Biochemist: A leucine near the end of a target helix sits amid this site on an antibiotic biosynthesis monooxygenase family protein from Sphaerisporangium.

Target: MLAYINTFVIKGDDRVFEELMAAHEEYLRTQPGFGGFELNRSDTRPGEYVNIVQWSDEDSHARLRSTKTFQVQVTNMLGIADVSCSEVVVAGADADVQSSAQSV

Starting minibinder: QINLKNIASVKKNIKNQMKGHPELLREFEEDIEEIEEILEEMDEEEIEEVLLDVFFKAYDLAFDVKIEEARKKREEEEAA

Folding the sequences together gives this model.
Amino acid sequence: MLAYINTFVIKGDDRVFEELMAAHEEYLRTQPGFGGFELNRSDTRPGEYVNIVQWSDEDSHARLRSTKTFQVQVTNMLGIADVSCSEVVVAGADADVQSSAQSV
Amino acid sequence: QINLKNIASVKKNIKNQMKGHPELLREFEEDIEEIEEILEEMDEEEIEEVLLDVFFKAYDLAFDVKIEEARKKREEEEAA
């Protein structure tokens, strides 16, 4: 399982961003391989958000990125926020496959 | 639907994703210049589709390059 950690710094109205992210979450949840969605707003740094999205594998994430809906949503986010992204391999890819927690 | 009034911000953010990759930036700037020459011949729906294709393909390419670089660096550190 792969996690994509996105940091957003909003240049304008937080409500516009939160509405876009709510629609984005709704869309992502319908996609094959969706593994989770988390959005956290900083209480001390206004306009800063951390978003974590999980996908079962690289292929499922690639299929998502090829959809027009995803492309429109991301492009609109780039219009209102500074964005950074990093990838993390999470327990889902290694630990779930190894099933070490279940084999105790 | 792309919000066409935010085009300048989208372009800036995509260029920021290409810092350290001058060939990607050059290609993106050439693509933008090329479509700007023909925008007057297009209606709003055609403009939206062309801009989406150019912007997201550039963003996606920069994303893929950065992710692959991070994966290679991680593998090298684990092998060391």

Structural biologist: That is target Leu78, met by binder helices 1 and 3. Every structure and binding outcome here is computed, not measured. Each variant alters the incumbent, the best binder so far.

Biochemist: What happens with p.Asn3His and p.Leu52Gly?

Structural biologist: Predicted affinity is lower. Binder Asn3, in the opening loop, makes a backbone hydrogen bond with target Asn76 that histidine loses. In helix 3, Leu52 rests against target Lys68, Gln71 and Val72, whereas glycine only grazes Thr75. The binder shifts, and either substitution could be responsible.

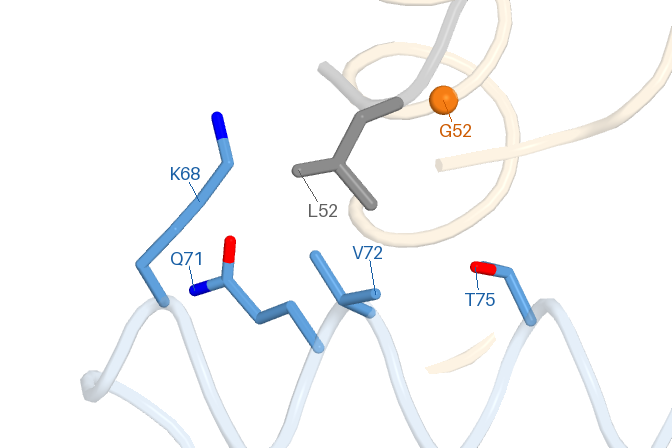
Binder p.Leu52Gly, old residue gray and new orange, with target Lys68, Gln71, Val72 and Thr75 in blue. These views use one predicted model apiece and draw its polar contacts as dashes; only those that persist from model to model count as bonds in the text.

Biochemist: And p.Glu49Asp with p.Phe55Ala?

Structural biologist: The pair greatly underperforms in silico. Aspartate keeps helix 3's salt bridge to target Lys68, but alanine loses phenylalanine's contact with target Thr75, and the binder moves. The missing ring is a plausible cause, though not isolated.

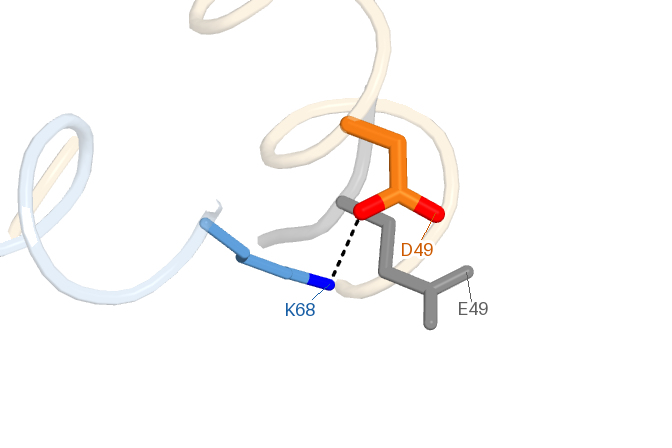
Binder p.Glu49Asp beside target Lys68.

Biochemist: What about p.Leu52Tyr?

Structural biologist: It underperforms in silico. Tyrosine trades target Lys68 for Thr75, and the repositioned binder loses hydrogen bonds with target Asn76 and Val83. The ring may fit less comfortably than leucine.

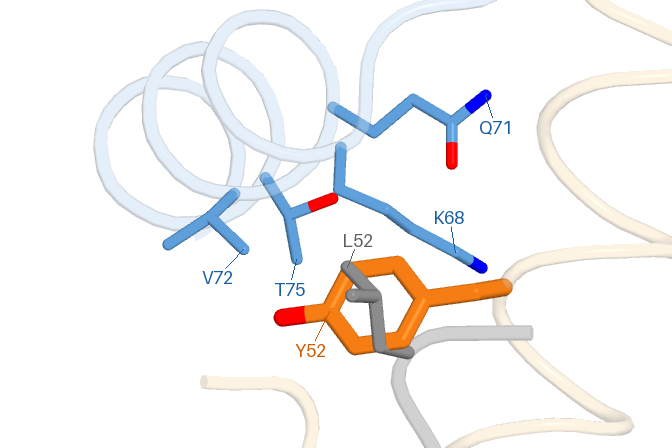
Binder p.Leu52Tyr with target Lys68, Gln71, Val72 and Thr75.

Biochemist: And p.Ile2Asn, in the loop?

Structural biologist: Predicted affinity drops. Isoleucine lies against target Thr75, while asparagine finds no lasting partner. Threonine's methyl group probably favors a nonpolar neighbor.

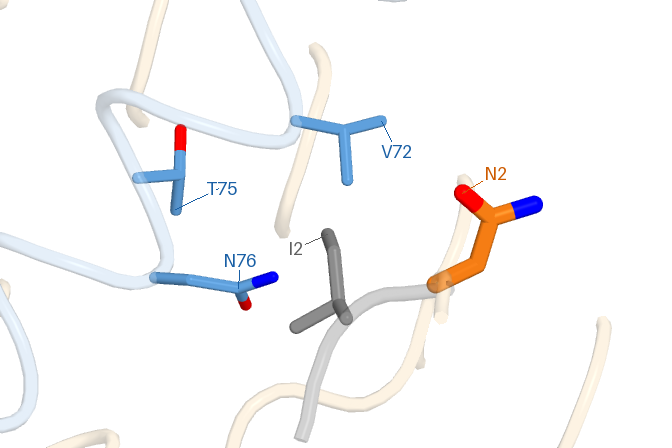
Binder p.Ile2Asn with target Val72, Thr75 and Asn76.

Biochemist: How do p.Ser9Ala and p.Leu52Phe fare?

Structural biologist: They lower predicted affinity. In helix 1, alanine still touches target Gly79, and phenylalanine keeps leucine's partners while adding target Thr75. These contacts don't explain the decline.

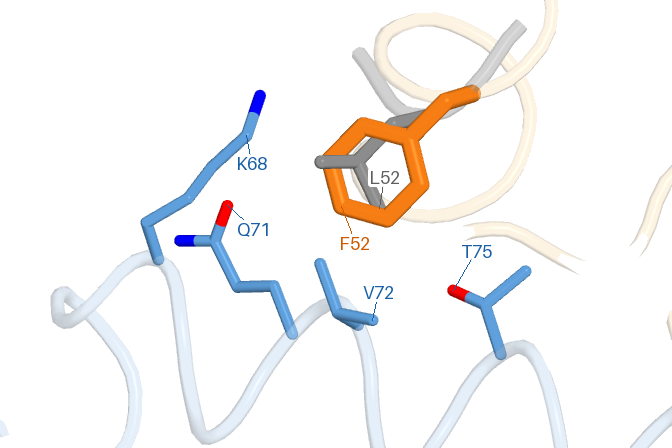
Binder p.Leu52Phe with target Lys68, Gln71, Val72 and Thr75.

Biochemist: What of p.Leu52Ala with p.Phe56Leu?

Structural biologist: This variant underperforms in silico. Alanine has no persistent contact, and where binder Phe56 covers target Phe70, Gln71 and Val74, leucine reaches only Gln71. Both remove hydrophobic surface from helix 3, so both may contribute.

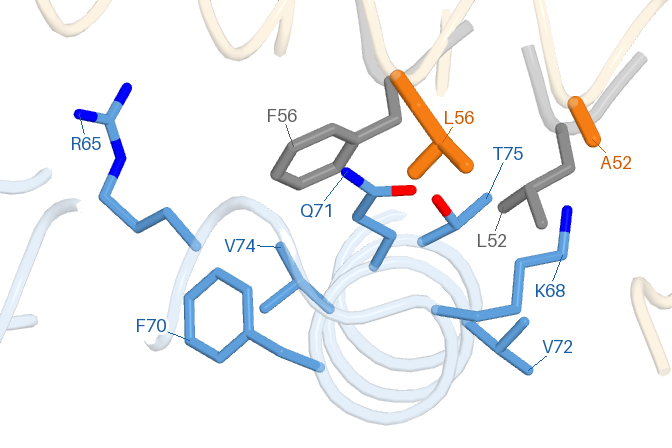
Binder p.Leu52Ala and p.Phe56Leu with target Lys68, Phe70, Gln71, Val72 and Val74.

Biochemist: And p.Asp60Ser?

Structural biologist: Predicted affinity is higher, making this the incumbent. A salt bridge from helix 3 to target Arg65 becomes a hydrogen bond. Elsewhere, some contacts go, but binder Ser9 gains hydrogen bonds to target Lys11 and Leu78, and binder Lys12 pairs with target Asp82. Serine may satisfy the arginine at a smaller desolvation cost.

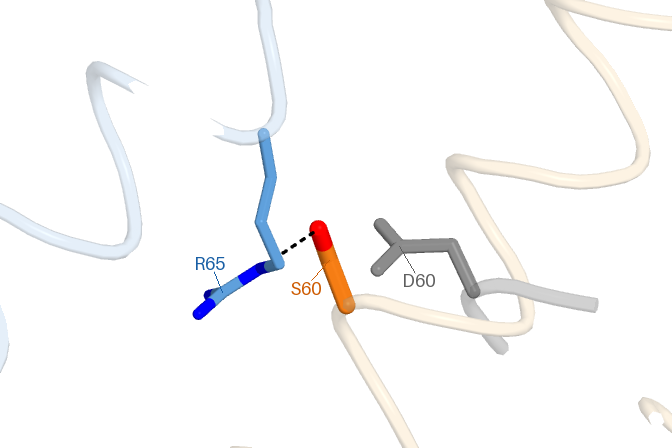
Binder p.Asp60Ser beside target Arg65.

Biochemist: What does p.Gln1Met do?

Structural biologist: It underperforms the new incumbent in silico. The binder's first residue loses its backbone hydrogen bond with target Asn76, only brushing that residue and Val72. Methionine may seat the loop differently.

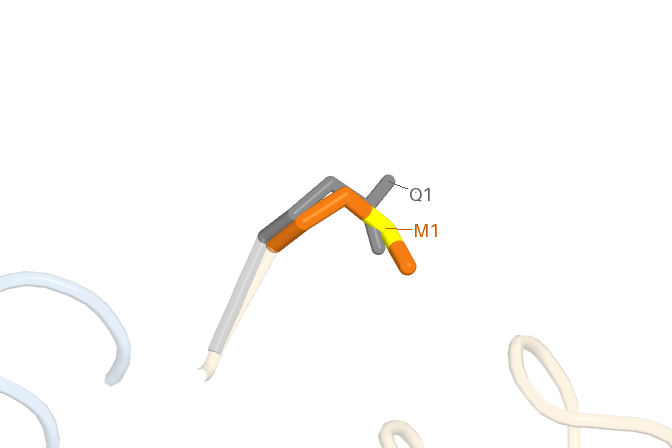
Binder p.Gln1Met in close-up.

Biochemist: And p.Ala70Ser, further along helix 3?

Structural biologist: Predicted affinity is much lower. Alanine skims target Val88 and Val90, serine only Val88, and hydrogen bonds from helix 1 to target Lys11, Val83 and Ser86 disappear. Serine's weaker helix preference might matter, but such light local contacts hardly explain the drop.

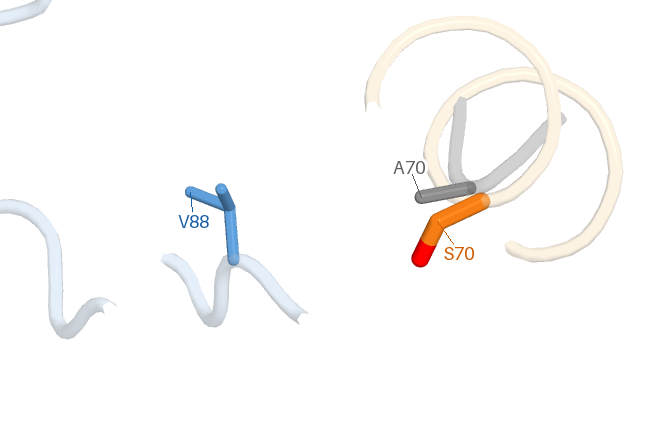
Binder p.Ala70Ser near target Val88, with the old binder overlaid on the new pose.

Biochemist: How about p.Asn13Ser with p.Tyr59His?

Structural biologist: The pair outperforms the incumbent in silico and is carried forward. In helix 1, serine keeps hydrogen bonds to the target backbone at Leu78 and Ala81, loses the one at Val83, and adds target Lys11 and Asp82. In helix 3, histidine lies against target Val74 and Leu78, whereas the incumbent's tyrosine meets Arg65 and Phe70. Smaller side chains may nestle better around Leu78, but neither earns separate credit.

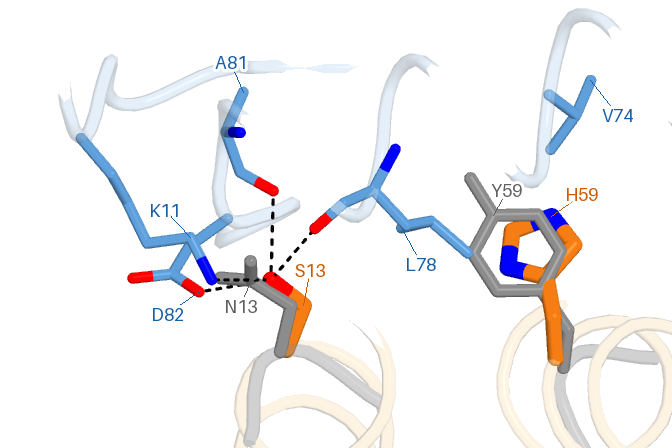
Binder p.Asn13Ser and p.Tyr59His with target Lys11, Val74, Leu78, Ala81 and Asp82, the old binder overlaid on the new pose.

Biochemist: What follows from p.Ile67Phe?

Structural biologist: Far lower predicted affinity. Isoleucine in helix 3 spans Ser86, Glu87 and Val88 on a target strand, while phenylalanine retains only Val88. Binder Phe63 also leaves target His61. The compact, branched shape seems to suit this strand better.

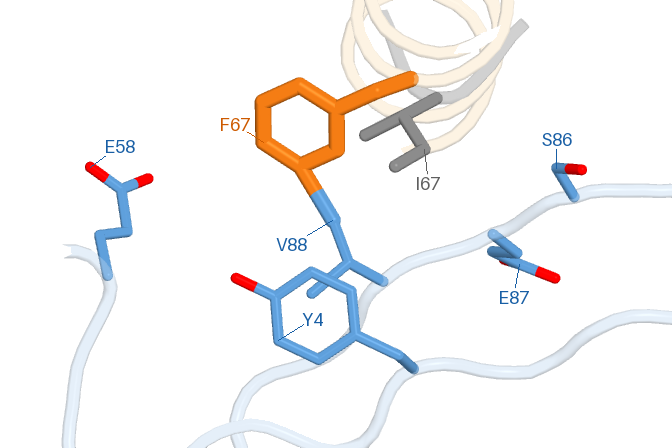
Binder p.Ile67Phe with target Ser86, Glu87 and Val88.

Biochemist: And p.Leu52Trp plus p.Asp64Glu?

Structural biologist: They underperform badly in silico. The incumbent's Leu52 touches target Lys68, Gln71, Val72 and Thr75, and its Asp64 forms a salt bridge with target Arg65. The variant cannot be placed reliably, so crowding by tryptophan is only a guess.

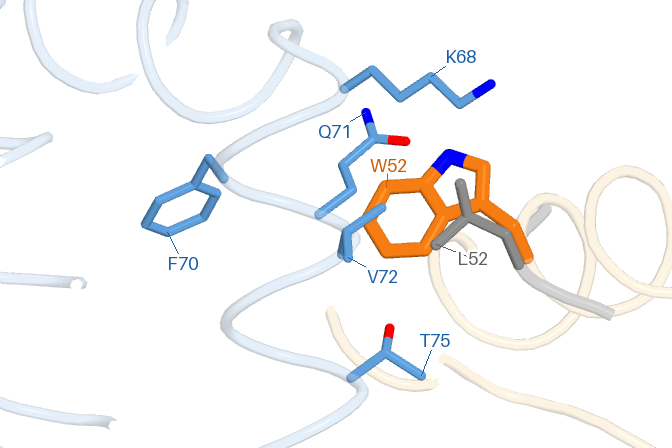
Binder p.Leu52Trp, overlaid on the earlier pose, with target Lys68, Gln71, Val72 and Thr75.

Biochemist: What about p.Phe56Val and p.Phe63Trp?

Structural biologist: Predicted affinity falls sharply. Valine loses target Phe70 and Val74, meeting Val72 and Thr75 instead. Binder Phe63 sits among target Tyr4, His61, Arg65 and Ser86, of which tryptophan keeps only Arg65, while adding Phe70. The binder shifts, perhaps because of either size change.

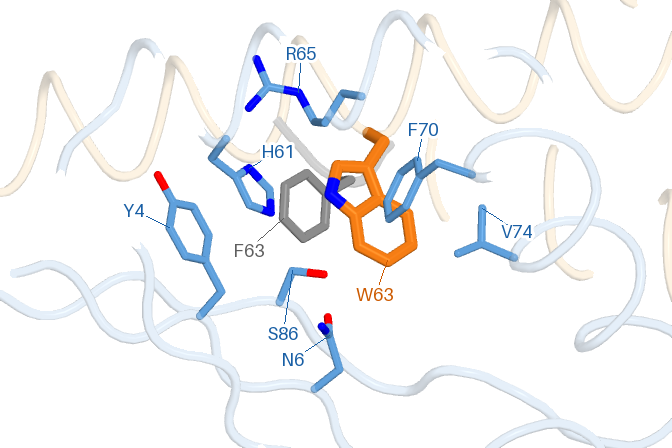
Binder p.Phe63Trp with target Tyr4, His61, Arg65, Phe70 and Ser86.

Biochemist: And p.Val10Ala with p.Ile14Pro?

Structural biologist: In silico, they underperform by a wide margin. Both original residues touch target Leu78, and valine also meets Gly79. No dependable binding arrangement emerges for the variant. Proline could break helix 1, and alanine offers less hydrophobic surface.

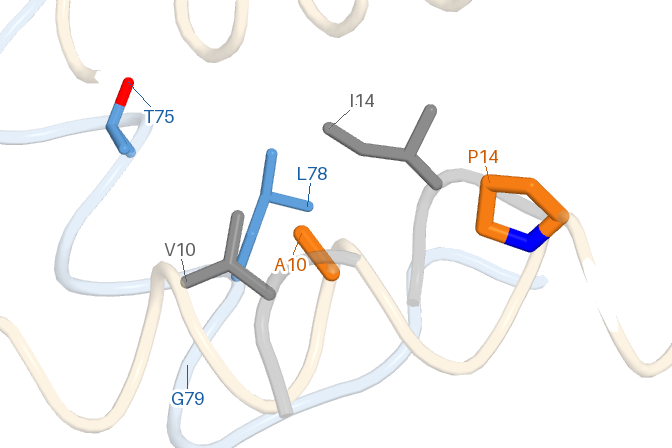
Binder p.Val10Ala and p.Ile14Pro, overlaid on the earlier pose, with target Thr75, Leu78 and Gly79.

Biochemist: How does p.Leu52Ser fare?

Structural biologist: Its predicted affinity is far lower, and its placement is uncertain. A small polar group presumably cannot replace leucine against the target helix. Since tyrosine alone also loses ground, shape probably matters alongside hydrophobicity.

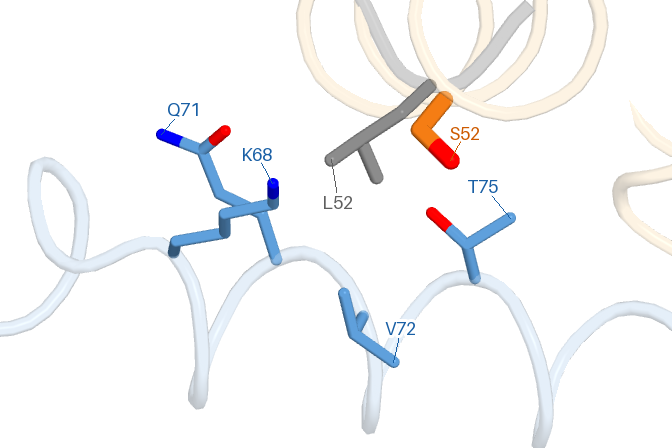
Binder p.Leu52Ser, overlaid on the earlier pose, with target Lys68, Gln71, Val72 and Thr75.

Biochemist: And p.Ile2Val with p.Phe63Tyr?

Structural biologist: This variant strongly underperforms in silico. Valine loses hold of target Thr75. Tyrosine gains a hydrogen bond to target Asn6 and swaps Ser86 for Val88, but the binder moves and its loop loses the bonds with target Asn76. The two effects cannot be separated.

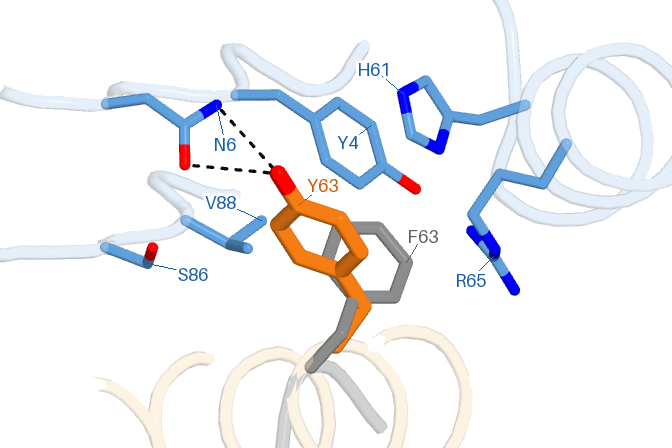
Binder p.Phe63Tyr with target Tyr4, Asn6, His61, Arg65, Ser86 and Val88, the old binder overlaid on the new pose.

Biochemist: Which design is best overall?

Structural biologist: The one carrying p.Asn13Ser, p.Tyr59His and p.Asp60Ser, with a confidently modelled interface and much higher predicted affinity than the start.

Its sequence: QINLKNIASVKKSIKNQMKGHPELLREFEEDIEEIEEILEEMDEEEIEEVLLDVFFKAHSLAFDVKIEEARKKREEEEAA

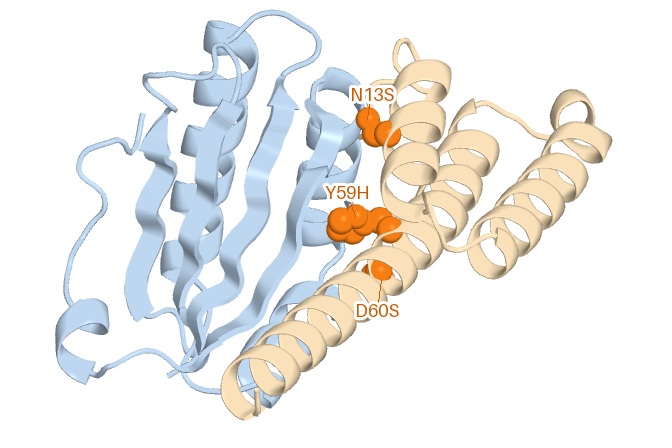
The final complex, target pale blue and binder pale orange, with side chains changed from the start as orange spheres.

Biochemist: So what does this target want?

Structural biologist: The predictions favor closely fitted nonpolar side chains. Binder Ile2, Leu52, Phe55 and Phe56 line the target helix, binder Val10 and Ile14 meet target Leu78, and binder Phe63 and Ile67 reach the strands. Single substitutions support Ile2, Leu52 and Ile67, as well as Gln1 and Ala70, while the others rest on paired changes.

They also favor compact polar groups on the binder: Ser60 by target Arg65, and Ser13 together with His59 around target Leu78. They argue against shrinking or enlarging binder Leu52, a ring at 67, polar replacements at 2 or 70 and, less certainly, proline in helix 1 or replacing the interface phenylalanines.